# Design review: a helical minibinder against MraZ

This site on MraZ, a transcriptional regulator from Bacillota, poses a problem of mixed chemistry. Small nonpolar side chains and exposed backbone groups lie among acidic and basic residues on its strands and loops. A binder has to cover the nonpolar surface while leaving the polar groups either a partner or access to water.

The target sequence is: MLIGKYQHNIDAKGRVFIPARLREDLGEHFILTKGLENCLYVYSETEWGVLEARIRALPFSKGRQLQRFFFAGACDVEADKQGRIVLPADLRAYAGLEHEAVIIGASTRAEIWDSKRWETACEAITPETVEQAMEELGF

The starting binder, 85 residues long, is: SDEDDVLQLAQDIIDFSEWIADVAAKIAALGRKIASKKASEAEVGRFIRLNAYHKALVDQKAETIKDYKRAVRRYLRNGGGHHHN

A model of the two together, with the target as the first chain:
Amino acid sequence: MLIGKYQHNIDAKGRVFIPARLREDLGEHFILTKGLENCLYVYSETEWGVLEARIRALPFSKGRQLQRFFFAGACDVEADKQGRIVLPADLRAYAGLEHEAVIIGASTRAEIWDSKRWETACEAITPETVEQAMEELGF
Amino acid sequence: SDEDDVLQLAQDIIDFSEWIADVAAKIAALGRKIASKKASEAEVGRFIRLNAYHKALVDQKAETIKDYKRAVRRYLRNGGGHHHN
């Protein structure tokens, strides 16, 4: 279970510290890819396999765009001895990651956000909007 | 300082070189499994994705070497650290 919120700087060489708590659940190597809200998604090998299977099971026309989005830019990353990974330049550009990242656990994946984009994304999430969404879904 | 910049960039190059070597060894091991037809589908996928990461590391090292050369030229142009004291 990936959980928590962490804030770390991205250094001049595109390196960011991945918290040890998240690495315990992600494993020694894990997959980095594009996320749907101009952030990055981080998957353990196990959860990546679940995602792959679900996308590959889709009809060709519906699955092709998702394959191109998630698979084409995916890479296996491993932390260095200090617990840092390099964020590949194309993924950094997609997510707008320059100086400071917010890394969150989102249950089955982690997410890496530019700090300002995270703040903007959170402005729409209030107890009121969450309660309303839960009612609409029958909670 | 100019000298601290040079030393940090030199250390970064060493760190990237070690990182690239570690990743390259894992790629070579997966490549041997693939060539001998012993690799799982998951291992083939990992090979492809690890090669993508290897390229990212190599590219970042190349940029760091360019930064290092510029930092060395700046340091020597300014007479090294001795002229600043």

All structures and outcomes here come from computed predictions of the interface, not from measurements.

In the starting model, helix 1 of the binder sets F16 and W19 against the surface around target R15 and V86. Helix 2 lays R49, L50 and Y53 along the target strand running from C75 to V77, then continues past target K13. Each round edits the parent, meaning the best design so far, and edits are carried forward only when they improve on it.

## Helix 2, from the rim to the central strand

Round 1 makes E41→D, and the variant shows essentially unchanged predicted binding to the target. Binder E41, on helix 2, forms a salt bridge with R56 on a target helix. Aspartate keeps the negative charge but is shorter by a methylene group, and it finds no lasting partner. The bridge seems to contribute little, as is common for ion pairs that compete with water. The parent keeps E41.

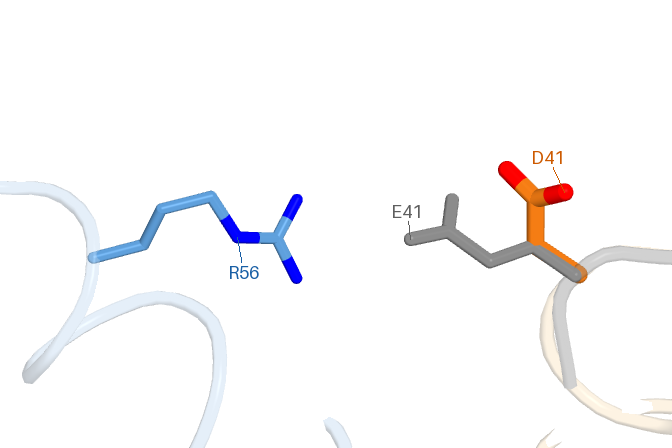
E41→D beside target R56, with the old side chain in gray, the new one in orange and the target residue in blue. Here and below, any dashes link polar atoms that lie close in one sampled model; a bond that most other predictions lack is treated as absent in the text.

Round 2 tries Y53→L, and once it is in the sequence, predicted affinity is far lower. Binder Y53 rests against target C75, D76, V77 and V86 and hydrogen-bonds to the backbone of V86. Leucine is hydrophobic but offers neither a flat ring nor a hydroxyl. The variant cannot be placed reliably on the target, so its contacts are unknown, and either missing feature could be responsible. Y53 stays.

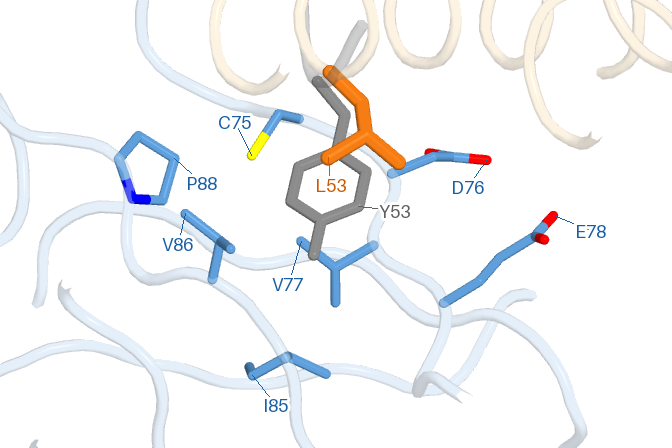
Y53→L laid onto the parent's pose, among target residues including C75, D76, V77 and V86.

In round 3, the D59→E variant, modelled in complex with the target, is seemingly no different as a binder. Neither acid makes a persistent target contact from this helix 2 position. Elsewhere, binder A52 comes to rest against target C75, while binder R46 loses its salt bridge to target E45. These shifts may be minor or may offset each other, and the edit is not kept.

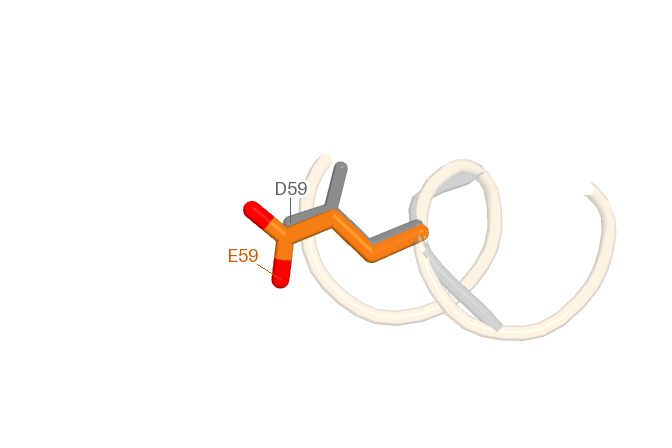
D59→E on the binder, with no target residue near enough to be drawn.

## The target's K13 loop and the nearby binder surface

Round 4 combines L9→I/D67→N, following which the target is expected to be bound worse than by the parent. Binder L9 on helix 1 only grazes target K13, while binder D67 on helix 2 forms a salt bridge with that lysine. Neither I9 nor N67 holds a contact with the target. Binder F16 also loses its packing against target R15, and binder W19 its hydrogen bond to the backbone of target E78. Removing a negative charge beside the lysine is a plausible cause, but the effects of the two edits cannot be separated. Both are dropped.

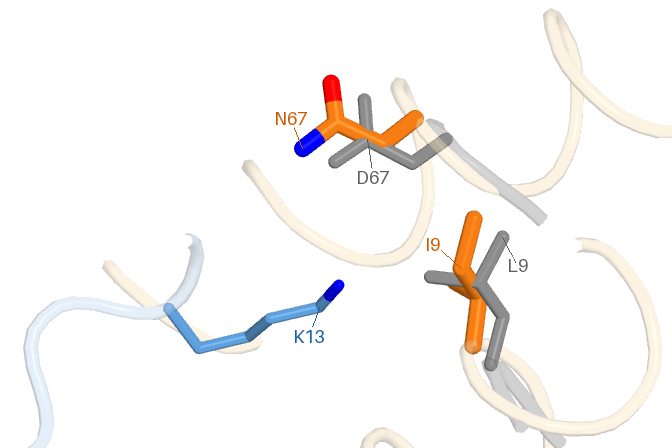
L9→I/D67→N, shown with target K13.

Round 5 makes L9→N alone, and this variant shows improved predicted binding. Where leucine merely brushes target K13, asparagine forms a hydrogen bond with it. An amide oxygen is a natural acceptor for a lysine ammonium group, so the gain probably comes from giving this charged loop residue a polar neighbour. The variant becomes the parent, and N9 is carried forward.

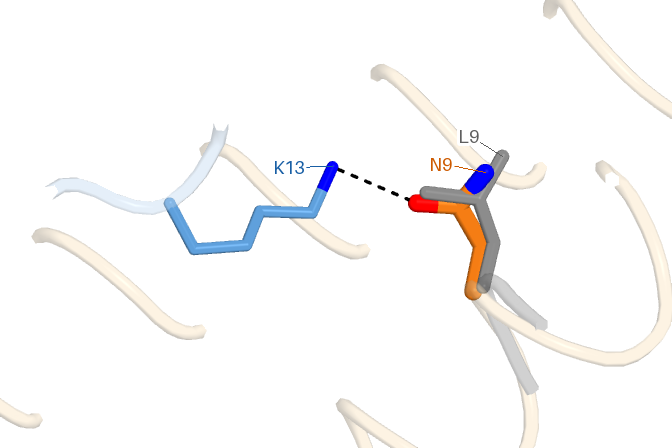
L9→N next to target K13.

Round 6 introduces V58→I, and with it in the sequence, computed affinity is about the same. Binder position 58 follows L57, which touches target V86, but neither valine nor isoleucine engages the target from here. The extra carbon apparently has no target surface to cover, and the parent retains V58.

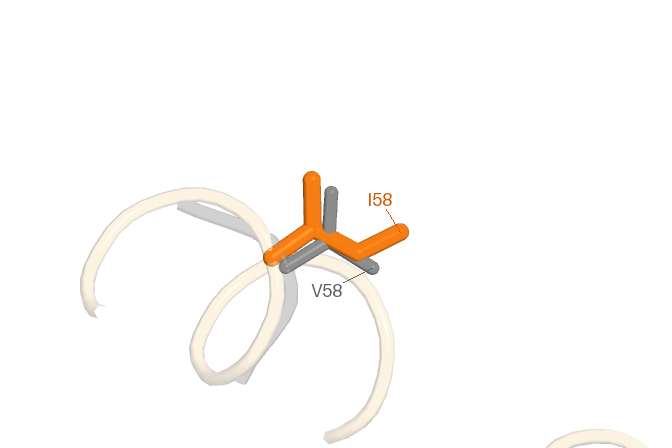
V58→I on the binder, with no target residue within drawing distance.

The Y68→F variant of round 7, modelled with the target, appears to bind much as the parent does. Binder Y68 sits next to D67 on helix 2, yet neither it nor its replacement keeps a contact with MraZ. This particular hydroxyl seems to have no role at the interface. The edit is left behind.

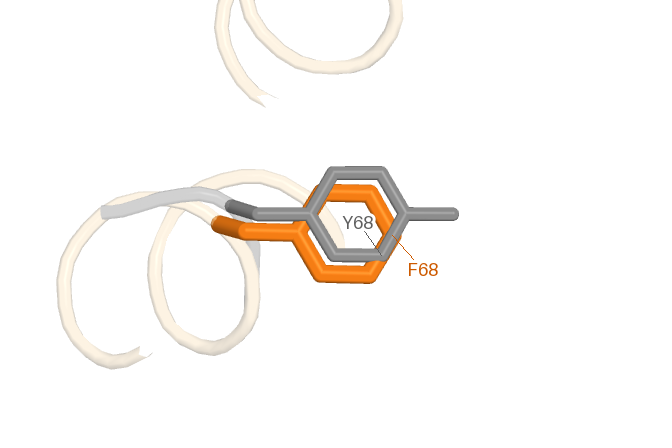
Y68→F on the binder, with no target residue close enough to appear.

## The C75–V77 strand and the surface around R15

Following K26→N/R49→T in round 8, the target is predicted to be bound far worse than by the parent. On helix 1, binder K26 lies against target E78 and forms a salt bridge with it, whereas N26 offers a neutral hydrogen bond. On helix 2, binder R49 stretches across target I31, W48, A74, C75 and D76 and pairs its charge with D76.

Threonine keeps the contacts with target A74, C75 and D76, including the backbone-to-backbone hydrogen bond to D76, but gives up the salt bridge and the reach to I31 and W48. Binder R46 gains packing against target D76. Reduced coverage and lost charge pairing could both contribute, in unknown shares. Neither edit is kept.

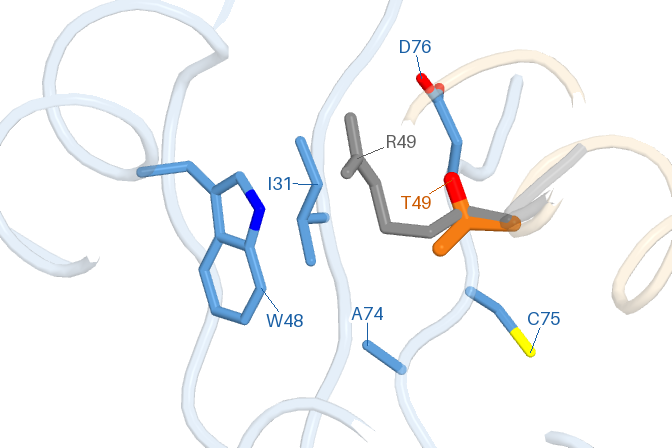
R49→T with target I31, W48, A74, C75 and D76.

Round 9 tests F16→N/R49→A, and the variant shows greatly reduced predicted binding. In the parent, the ring of binder F16 lies against target K13, R15 and V86, where it can cover both the valine and the hydrocarbon stems of the basic side chains. Asparagine is smaller and polar, while alanine at binder position 49 removes nearly all of arginine's reach. No dependable pose emerges, so the idea that both helices lose their footing is an inference from the parent's contacts. The parent stands.

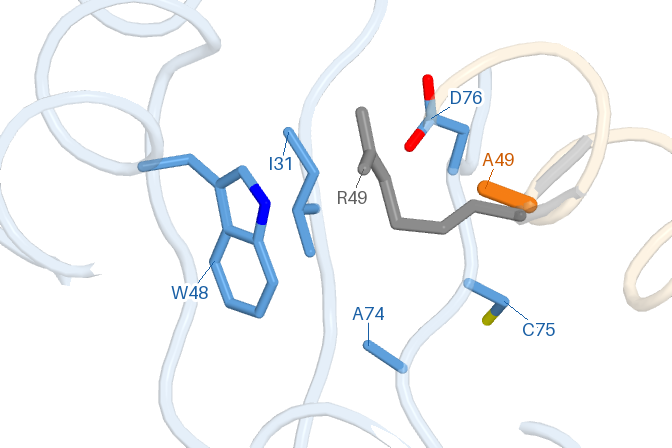
R49→A laid onto the parent's pose, near target I31, W48, A74, C75 and D76.

Round 10 brings in F16→L/R49→K, and once these are in the sequence, expected affinity is far lower. Leucine preserves hydrophobicity at the binder position facing target V86, and lysine preserves the positive charge facing target D76, yet the model settles on no trustworthy arrangement. Keeping the chemical class appears insufficient at one or both positions, perhaps because the flat phenyl or guanidinium group matters for packing. Both edits are discarded.

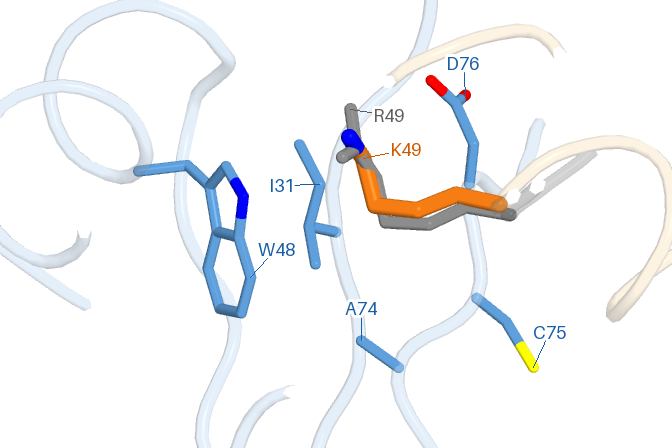
R49→K beside target I31, W48, A74, C75 and D76.

In round 11, the F16→D/A56→F variant, modelled in complex with the target, is seemingly a much weaker binder. Aspartate could in principle complement target K13 and R15, but it cannot cover V86 as the ring does. Binder A56 fits against P88 in a target loop, where phenylalanine may be too bulky. With the variant's placement uncertain, lost packing cannot be told apart from crowding. The parent keeps F16 and A56.

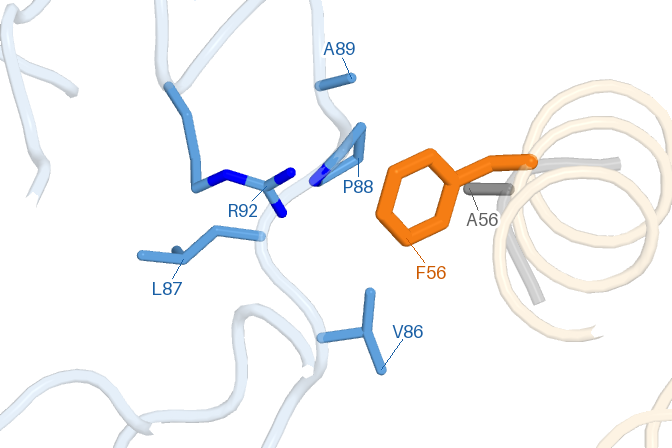
A56→F laid onto the parent's pose, with target V86, L87, P88, A89 and R92.

After D12→Q/D67→Y in round 12, the target is expected to be held far less well than by the parent. Binder D12 forms a salt bridge with target R15, as binder D67 does with target K13. Both replacements are neutral and larger, and the variant has no reliable pose from which to read new contacts. The result suggests that this basic patch needs acidic partners, without showing which aspartate matters more. Both aspartates stay.

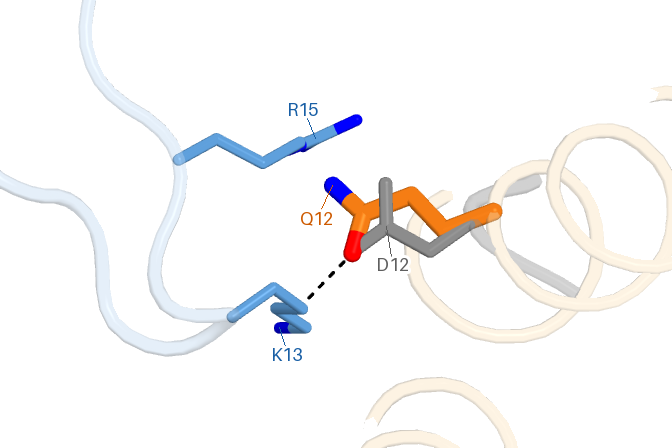
D12→Q with target K13 and R15.

## From the D80 loop across to the F71 helix

Round 13 makes W19→Q, and the variant shows improved binding in the prediction. In the current parent, binder W19 on helix 1 lies against target D80, R84, I85 and V86. Glutamine makes only glancing contact with target E78 and D80, so the contacts alone do not explain the gain. One possibility is that a flexible polar side chain suits this charged loop better than a bulky indole. Q19 joins N9 in the new parent.

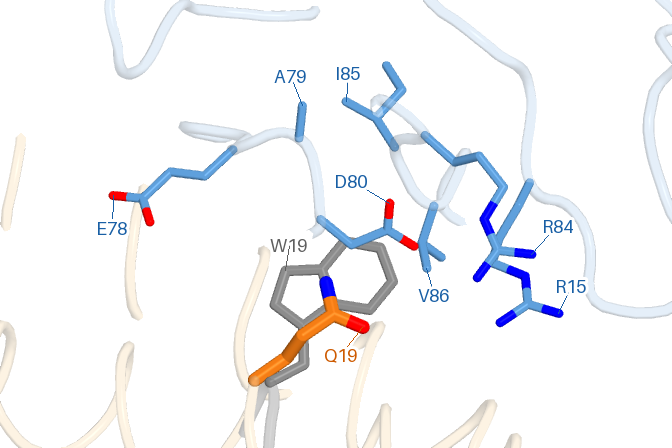
W19→Q among target residues including E78, D80, R84, I85 and V86.

Round 14 applies D15→N/Y53→A, and with both in place, predicted affinity is much lower. Binder D15 on helix 1 only skims target Q82 and R84. Alanine at binder position 53 removes the ring that covers the target strand and the hydroxyl that can reach the backbone of target V86. The complex is too uncertain to inspect. Round 2 makes the loss of tyrosine the likelier cause, although D15→N is not tested alone. Neither edit goes forward.

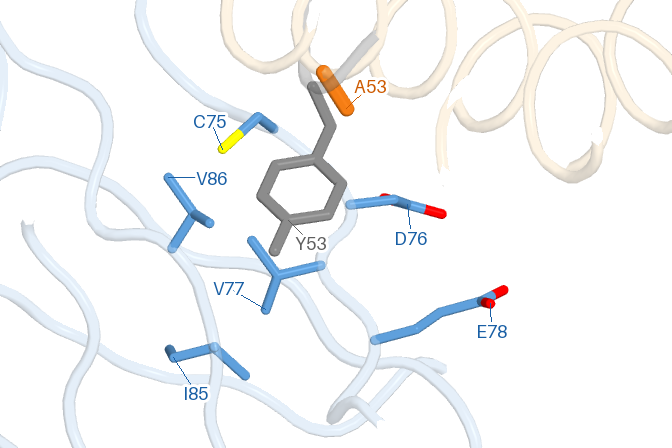
Y53→A laid onto the parent's pose, with target C75, D76, V77, E78, I85 and V86.

The R49→W/A52→N variant of round 15, modelled on the target, is seemingly a stronger binder. Tryptophan gives up arginine's salt bridge to target D76 and its contact with I31. It retains packing against target W48, A74, C75 and D76, along with the main-chain hydrogen bond to D76. It also reaches target E52 and F71 and hydrogen-bonds to the backbone of F71. Binder N52 touches target C75, as alanine does, and adds hydrogen bonds to the backbone of target A72 and A74.

An indole combines a broad surface with a hydrogen-bond donor, and an amide can satisfy exposed peptide groups, so both plausibly suit this patch. The gain belongs to the pair, since neither edit is tried alone. Both enter the parent alongside N9 and Q19.

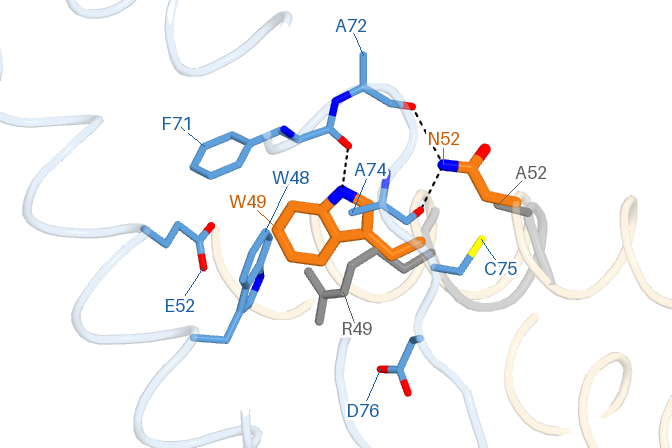
R49→W/A52→N with target W48, E52, F71, A72, A74, C75 and D76.

## The E78 edge and the V86 patch

Following D22→S in round 16, the target is predicted to be bound about as well as by the parent. Binder D22 on helix 1 has no regular target partner, and serine just brushes target E78. Removing an acid near a glutamate might ease repulsion, but no clear benefit appears. D22 remains.

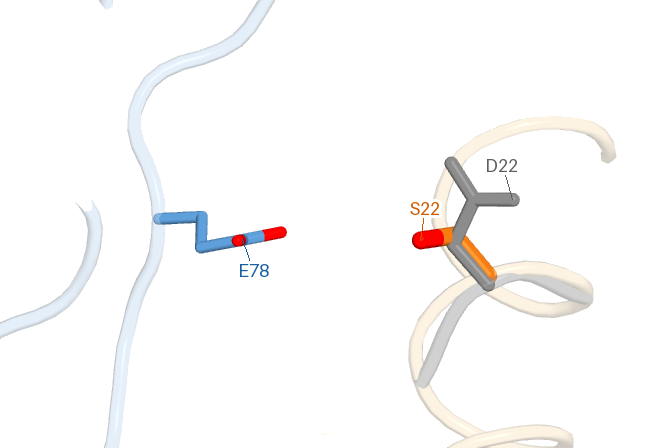
D22→S near target E78.

Round 17 makes F16→Q, and the variant shows sharply reduced predicted binding. The ring's packing against target K13, R15 and V86 gives way to a faint contact with R15, and binder Q60 also loses its contact with target K13. This single edit isolates position 16 and suggests that its nonpolar coverage is important. That reading fits rounds 9 to 11, although those paired edits cannot establish whether the side chain must be aromatic. The parent keeps F16.

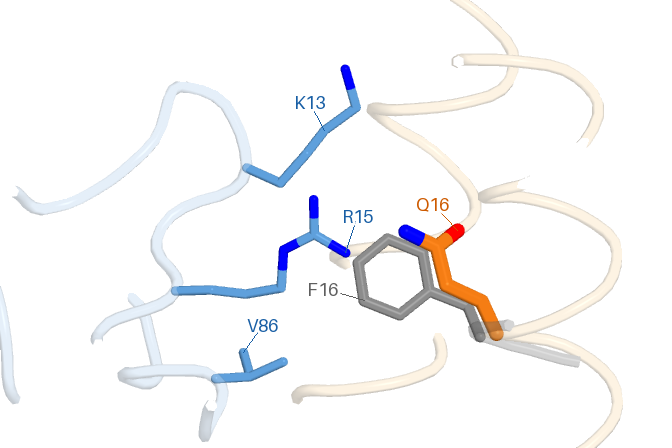
F16→Q with target K13, R15 and V86.

Round 18 tests Y53→F, and once it is in the sequence, computed affinity is far lower. Phenylalanine keeps the ring and lacks only the hydroxyl, so it cannot reproduce tyrosine's side-chain hydrogen bond to the backbone of target V86. No credible pose is available to confirm the cause. Still, leucine, alanine and phenylalanine all lack that group, which points to the hydrogen bond as an anchor. Y53 is retained.

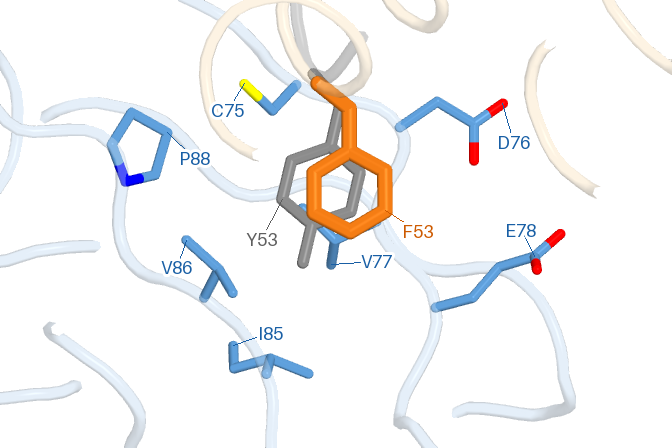
Y53→F among target residues including C75, D76, V77 and V86.

## The interface as a whole

The best design is the one from round 15, carrying L9→N/W19→Q/R49→W/A52→N. It ranks far above the start in predicted binding, and its interface is modelled with confidence.

Its sequence is: SDEDDVLQNAQDIIDFSEQIADVAAKIAALGRKIASKKASEAEVGRFIWLNNYHKALVDQKAETIKDYKRAVRRYLRNGGGHHHN

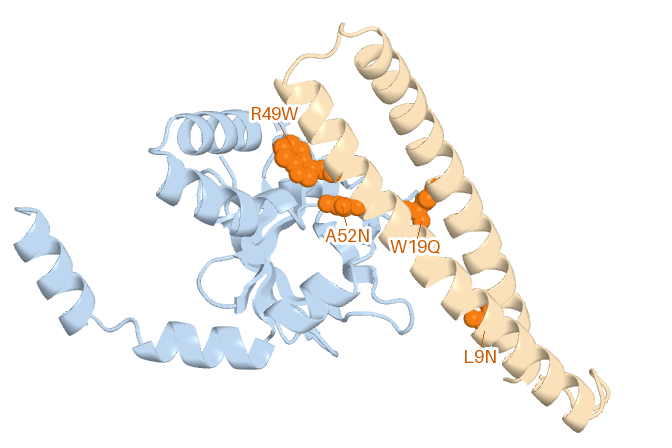
The whole final complex, with the target in pale blue, the binder in pale orange and the side chains that differ from the start as orange spheres.

The predictions favor a binder built on F16 and Y53, which meet the target around V86. Binder position 16 appears to need a broad nonpolar side chain, and position 53 a ring with its hydroxyl. Binder W49 and N52 together extend the interface toward target F71, combining packing with hydrogen bonds to backbone, and in that pairing position 49 needs no positive charge. Binder L50, A56 and L57 supply the surrounding packing, though none is tested alone.

Around this core, the predictions favor polar side chains: binder N9 and the acidic D12 and D67 facing target K13 and R15, and glutamine over tryptophan at binder position 19. In the final model, binder E18, K26 and R46 also form salt bridges with target K81, E78 and D76, respectively. The modest edits tried at binder positions 22, 41, 58, 59 and 68 make little difference. The changes to avoid, as far as these predictions go, are replacing Y53, making position 16 polar, neutralizing D12 and D67 together, and shrinking position 49 while also giving up F16 or K26.